User: A phenylalanine sits on a helix of the target, a TfoX/Sxy family protein from Alphaproteobacteria, with charged residues nearby. How do mutations change a nanobody's fit there?

Target sequence: MTRIRDLLNLGPVMENRLAEVDITTAEQLARVGVVEAYARLKFAFGAAITLNALYAMEAAIEGLDWRELPDERKRELREAASATSLAGATTARSEPKA

Starting nanobody: QVQLVESGGGSVQAGGSLRLSCVASGDTSSISFMGWFRQAPGKEREGVAALNTRSGKTYYADSVKGRFTVSLDNAKNTVYLQMNSLKPEDTALYYCAALAIYPDSLGGLISSHYWGQGTQVTVSA

The two are predicted to dock like this:
């Protein structure tokens, strides 16, 4: 099992935050998916979590430095995260997240 | 399923205090965070305070830090928001929210977010 802090782009702070939302290994992060992980983190920690965290997690799963993540991939991630948060299924509106 | 019911909203003068309550019912055993969000007219909904139900750790927006306190009564499945030193800028519809994470064979792949109907807080100058 790969610790979150051993991934590129992610360190002990992000490891502790992800653990609070039940994501403790790189394998779990990949299975949960970075868009859902971001949604959990944003719920728990609010403004401390920015879109850079979303990009860093995706790049980490792919083995890339987050600065090397293509702009189109960043756009796709922003749109996926927005759809989760804006559609009243902003995880937020008493609607199931399935 | 989880249901959340807020209460305790109302009108108060600046400098005053209010205490919001939120009772959770239903399948509450998987709730890992509870907290409060607010939305003022013409603004985006923003997180106000959150509490990790297992560790008891709390997190606050900078704009309310030192004035608001979130707490949990596990026996009653009730989260509270104590709001002190209220300002007109705190006027908003306040929502209770819960994050449930279901431990299953998929390693916590399933989560749900629940929201109450909201309770209005109005702070006059």
């Amino acid at each position: 099992m790969t610790r979150i802090r051993d991934l590129l782009n992610l360190g002990p702070v992000m490891e502790n935050r992800l653990a609070e939302v039940d994501i403790t290994t790189a394998e779990q992060l990949a299975r949960v998916g970075v868009v859902e992980a971001y949604a959990r983190l944003k719920f728990a920690f609010g403004a401390a979590i920015t879109l850079n965290a979303l990009y860093a997690m995706e790049a980490a799963i792919e083995g890339l430095d987050w600065r090397e993540l293509p702009d189109e991939r960043k756009r796709e991630l922003r749109e996926a995260a927005s759809a989760t948060s804006l559609a009243g299924a902003t995880t937020a509106r008493s609607e199931p997240k399935a | 399923q989880v249901q959340l019911v807020e209460s305790g909203g109302g009108s108060v003068q600046a400098g005053g205090s209010l205490r919001l309550s939120c009772v959770a019912s239903g399948d509450t055993s998987s709730i890992s965070f509870m907290g409060w969000f607010r939305q003022a007219p013409g603004k985006e909904r923003e997180g106000v305070a959150a509490l990790n139900t297992r560790s008891g750790k709390t997190y606050y927006a900078d704009s309310v830090k030192g004035r608001f306190t979130v707490s949990l009564d596990n026996a009653k499945n009730t989260v509270y928001l104590q709001m002190n030193s209220l300002k007109p800028e705190d006027t908003a519809l306040y929502y209770c929210a819960a994050l449930a994470i279901y431990p299953d064979s998929l390693g916590g792949l399933i989560s749900s977010h629940y929201w109450g109907q909201g309770t209005q807080v109005t702070v006059s100058a």

Model: That residue is the target's F43, with each chain numbered sequentially rather than by an antibody scheme. All structures and effects here are computed, and none is confirmed by experiment. Each candidate is compared with the template, the best design so far.

User: The nanobody's L109, in CDR3, rests against target V32. What does L109->S do?

Model: Predicted binding is stronger, and this candidate becomes the template. Serine hydrogen-bonds to target R40 through both backbone and side chain, which probably outweighs the lost hydrophobic contact.

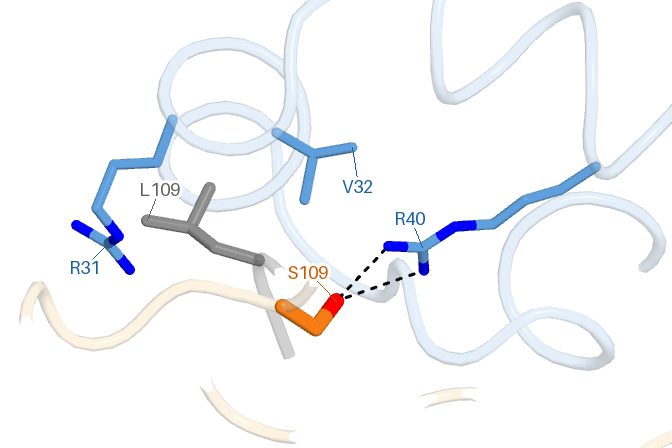
L109->S is shown with target R31, V32 and R40, the old side chain gray, the new one orange and target residues blue. Each close-up shows one of several predicted models, with close polar atoms joined by dashes; the text follows the consensus of the predictions, so the two can differ.

User: S55 in CDR2 only grazes target E20. What about S55->T?

Model: The modelled interaction is essentially unchanged, so serine stays. Threonine also just brushes E20, and its extra methyl group apparently adds little.

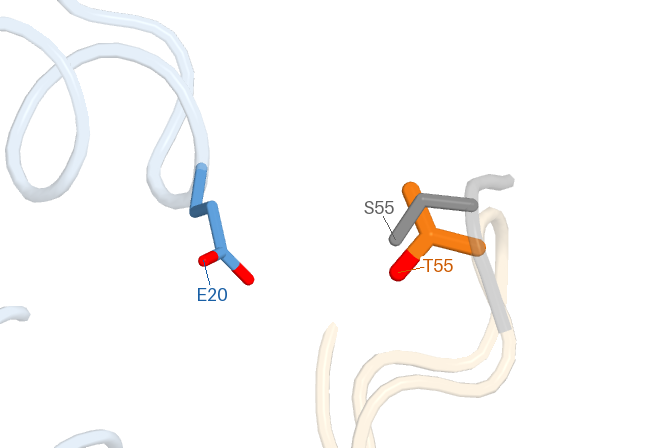
S55->T is shown beside target E20.

User: I101 in CDR3 lies against target V21, D22 and R40. How does I101->Y fare?

Model: It is computed to be highly unfavorable. Tyrosine keeps those neighbors and hydrogen-bonds to the V21 backbone, but the nanobody shifts. The ring may be too large for the space isoleucine fills.

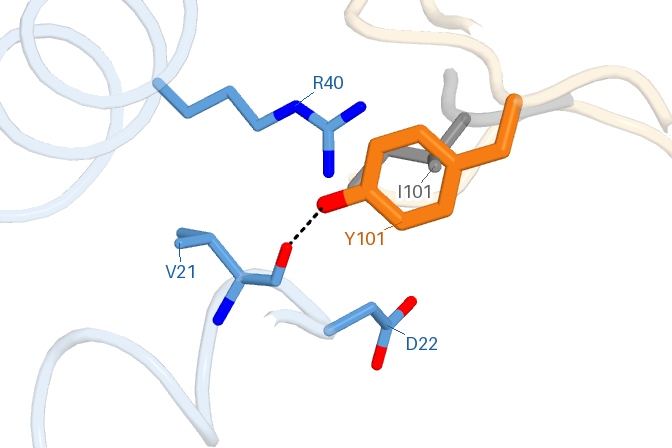
I101->Y is shown with target V21, D22 and R40.

User: L99 in CDR3 sits against target R40 and F43. What happens with L99->N?

Model: Predicted binding is much weaker, and the nanobody cannot be placed reliably. A polar amide is probably a poor substitute for leucine against an aromatic ring and arginine's hydrocarbon stem.

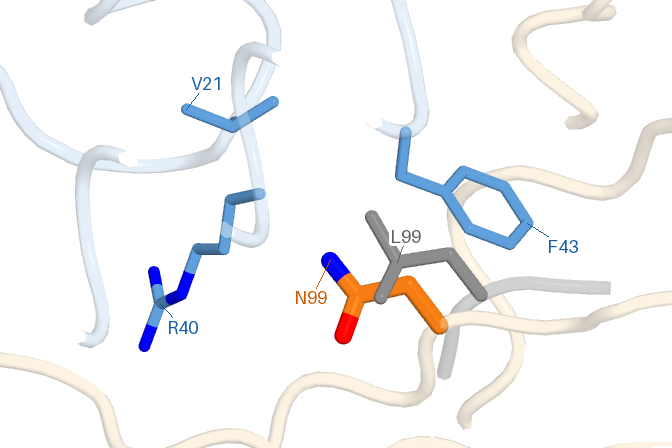
L99->N is shown with target V21, R40 and F43.

User: F33 in CDR1 touches target E20, V21, F43, A44 and F45. And F33->P?

Model: The modelled interaction gets far weaker, with no trustworthy placement of the nanobody. Proline likely cannot cover this largely hydrophobic patch, and it may also distort the backbone.

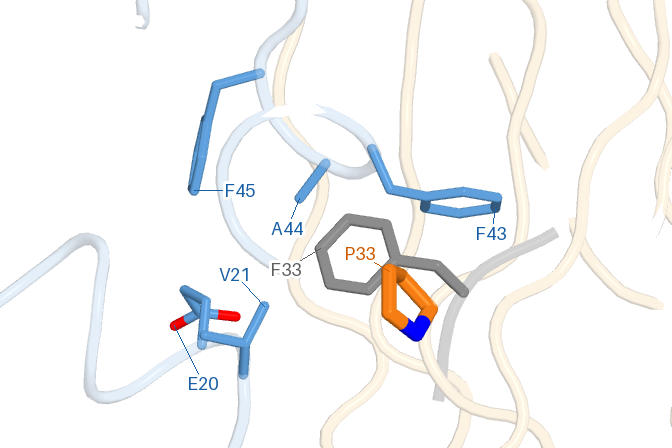
F33->P is shown with target E20, V21, F43, A44 and F45.

User: Back at S55, on the fringe of target E20, what does S55->G give?

Model: The mutation is computed to be about neutral, and the template stands. Glycine has no consistent target contact, while the nanobody's K57 gains a salt bridge to E20. The serine side chain seems dispensable.

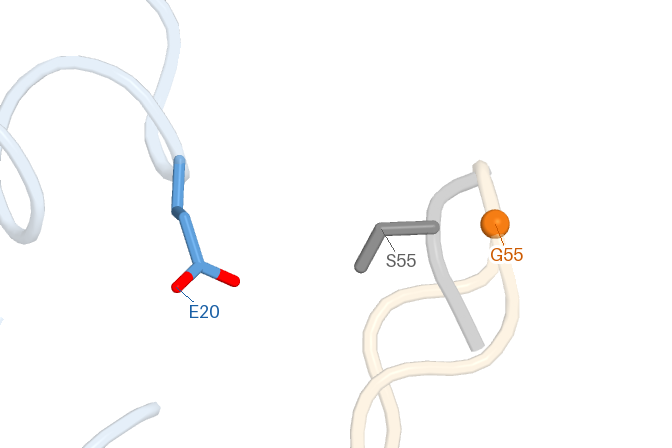
S55->G is shown near target E20.

User: The template's S109 hydrogen-bonds to target R40. What follows from S109->R?

Model: Predicted binding becomes much weaker. The nanobody moves, and arginine finds no lasting partner. A long, positive side chain plausibly fits badly beside the positive R40.

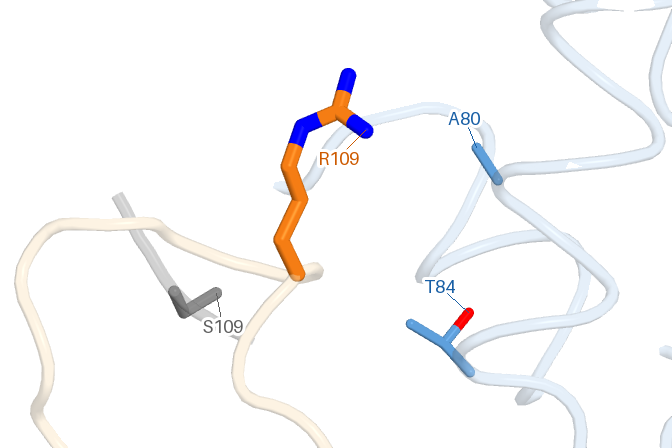
S109->R is shown with target A80 and T84, the old binder overlaid on the new pose.

User: F33 spans target E20, V21, F43, A44 and F45. How about F33->T?

Model: This is computed to be very unfavorable. Threonine reaches only F43 and A44, and the pose shifts. The nanobody's Y59 loses its hydrogen bond to E20, although its N52 gains one to the E20 backbone. As with proline, a small residue seems unable to replace the broad ring.

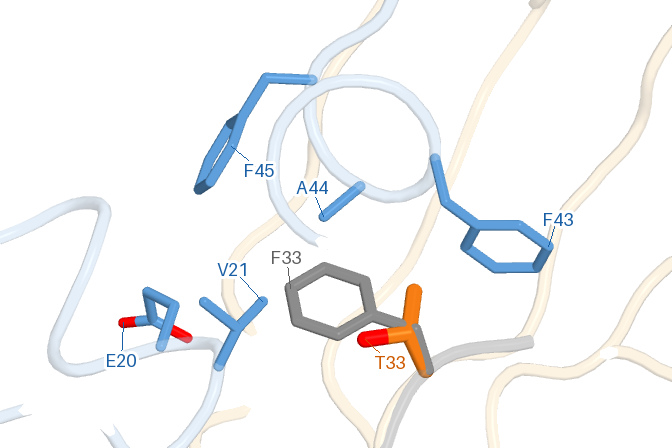
F33->T is shown with target E20, V21, F43, A44 and F45.

User: S55 still just skims target E20. What is the effect of S55->H?

Model: The modelled interaction gets weaker, so serine remains. Histidine touches E20 just as lightly, and the contacts do not explain the loss.

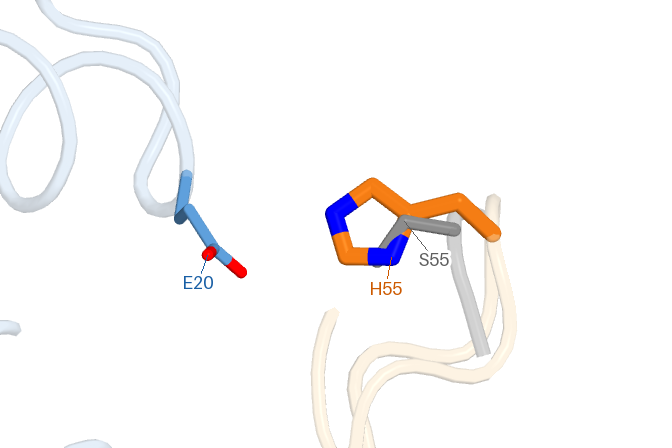
S55->H is shown beside target E20.

User: H113 in CDR3 leans on target F43. What does H113->V do?

Model: It is computed to be favorable and joins the template. Valine keeps the F43 contact, and its backbone hydrogen-bonds to that of target E95. A compact hydrophobic residue may suit the ring while favoring an extended backbone that can pair with the target's loop.

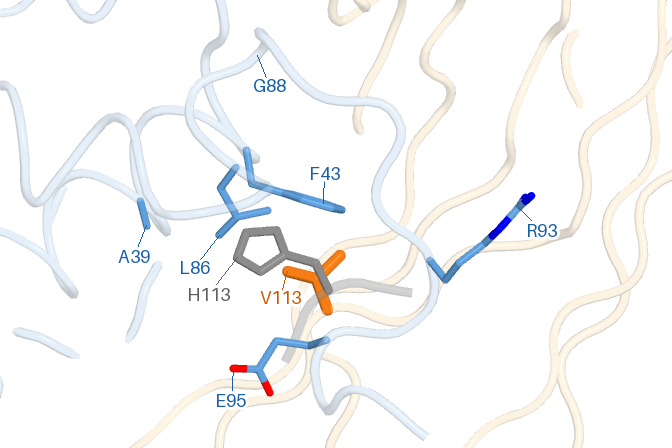
H113->V is shown with target A39, F43, L86, G88, R93 and E95.

User: The backbone of G107 in CDR3 hydrogen-bonds to target R31. What about G107->Y?

Model: Predicted binding is stronger, and the mutation is carried forward. Tyrosine only brushes target R31 and V32, but the pose shifts and the backbone of the nanobody's S105 now bonds to R31. The benefit may come from settling the loop differently once the flexible glycine is gone.

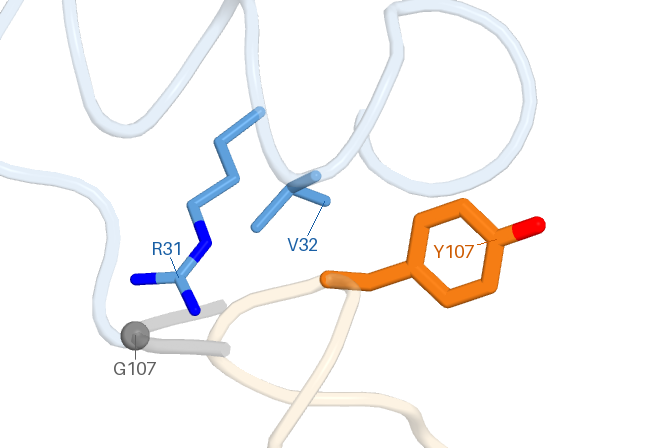
G107->Y is shown with target R31 and V32, the old binder overlaid on the new pose.

User: S111 in CDR3 touches target R40 and hydrogen-bonds to target E36 through backbone and side chain. How does S111->Y fare?

Model: The modelled interaction gets much weaker. The nanobody adopts a different pose, with tyrosine against target V35 and E36 and the hydrogen bonds gone. Serine's close approach to the glutamate probably leaves no room for a ring.

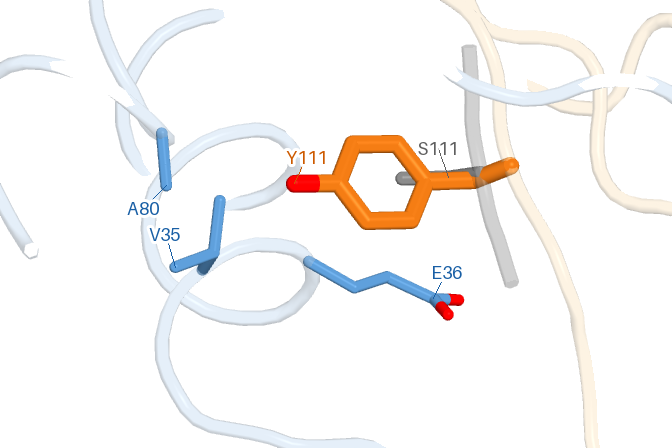
S111->Y is shown with target V35, E36 and A80, the old binder overlaid on the new pose.

User: The template's Y107 lightly touches target R31 and V32. And Y107->R?

Model: Predicted binding is about the same, so tyrosine stays. Arginine lies against V32. That such different side chains do equally well suggests the earlier gain does not depend on an aromatic ring.

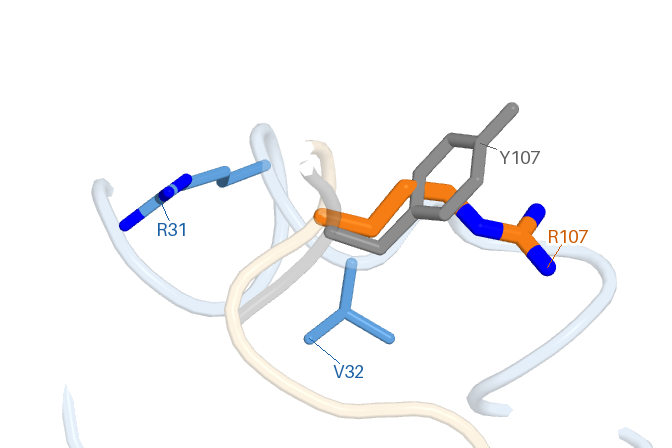
Y107->R is shown with target R31 and V32.

User: S109 still hydrogen-bonds to target R40. What does S109->R do now that the template carries V113 and Y107?

Model: Again it is computed to be highly unfavorable. Arginine has no stable contact, the pose shifts, and the nanobody's S105 and L106 lose their backbone bonds to target R31. Its F37 and V113 now meet target L86, and its K57 forms a salt bridge with target E20, but these apparently cannot compensate. Size and charge remain the likely problems.

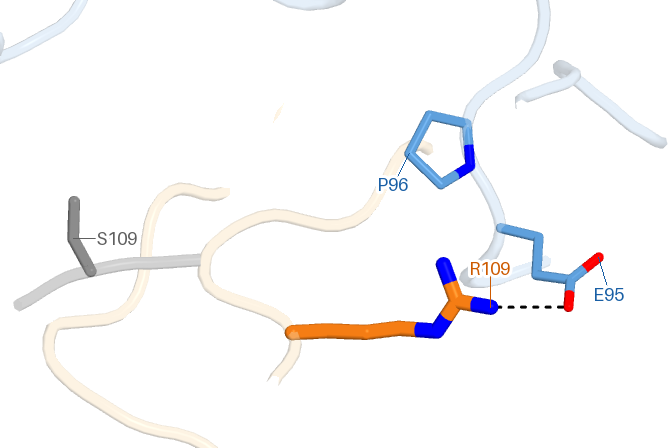
S109->R is shown with target E95 and P96, the old binder overlaid on the new pose.

User: L99 nestles against target R40 and F43. What comes of L99->Y?

Model: Predicted binding is far weaker. Tyrosine keeps both neighbors and hydrogen-bonds to target E36, and the nanobody's K57 gains a salt bridge to target E20. However, the pose shifts and the nanobody's V113 loses touch with F43. Together with asparagine, this suggests the position needs both leucine's size and its nonpolar character.

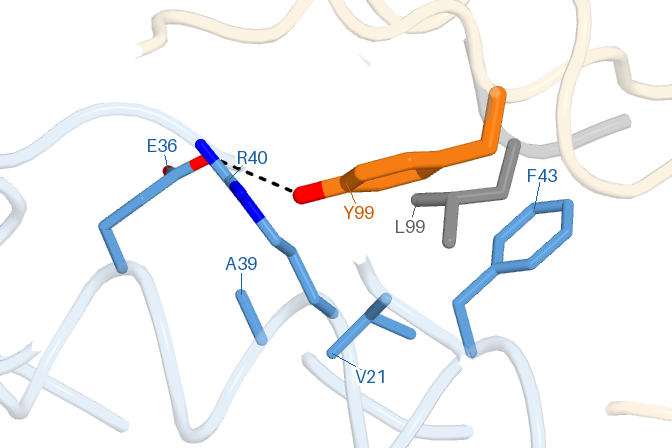
L99->Y is shown with target V21, E36, A39, R40 and F43.

User: The nanobody's S32, in CDR1, makes glancing contact with target E20. What about S32->Y?

Model: The modelled interaction hardly changes, and serine is kept. Tyrosine rests on target D22, probably too peripheral a contact to matter.

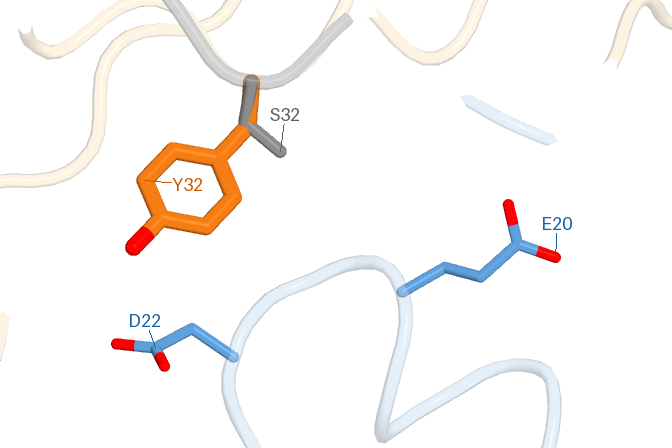
S32->Y is shown with target E20 and D22.

User: Which design is best overall?

Model: It is the one combining L109->S, H113->V and G107->Y, all in CDR3. Its predicted binding is much stronger than the starting nanobody's, and its interface is modelled with confidence.

Final nanobody: QVQLVESGGGSVQAGGSLRLSCVASGDTSSISFMGWFRQAPGKEREGVAALNTRSGKTYYADSVKGRFTVSLDNAKNTVYLQMNSLKPEDTALYYCAALAIYPDSLYGSISSVYWGQGTQVTVSA

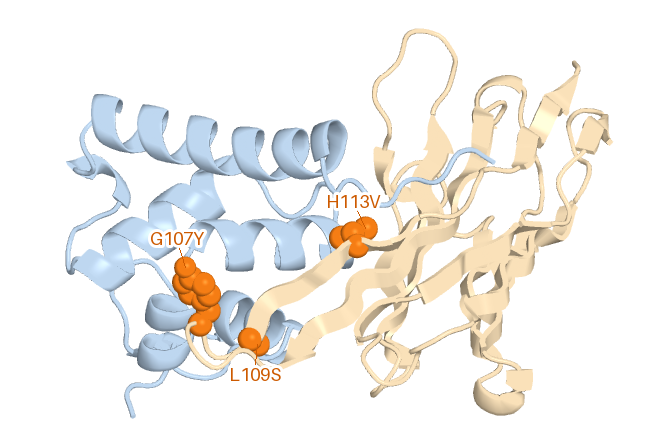
The final complex has the target in pale blue, the binder in pale orange and the side chains that differ from the start as orange spheres.

User: What does this target want from a binder?

Model: The predictions favor a snug hydrophobic cover over target F43 and nearby V21 and A44. The nanobody supplies a broad aromatic ring at 33, medium aliphatic side chains at 99 and 101, and a compact valine at 113, with F37 and A97 also meeting F43.

Around that core, they favor hydrogen bonds to charged target residues: small serines at nanobody positions 109 and 111 for R40 and E36, N52 and Y59 for E20, and the CDR3 backbone for R31. Nanobody position 107 does better with tyrosine than glycine and accepts arginine equally. Position 32 tolerates tyrosine, and 55 tolerates the small residues tried but not histidine.

The changes to avoid are shrinking 33, putting asparagine at 99, placing arginine at 109, and introducing tyrosine at 99, 101 or 111. At this site, a new hydrogen bond does not appear to repay a disturbed fit in the core.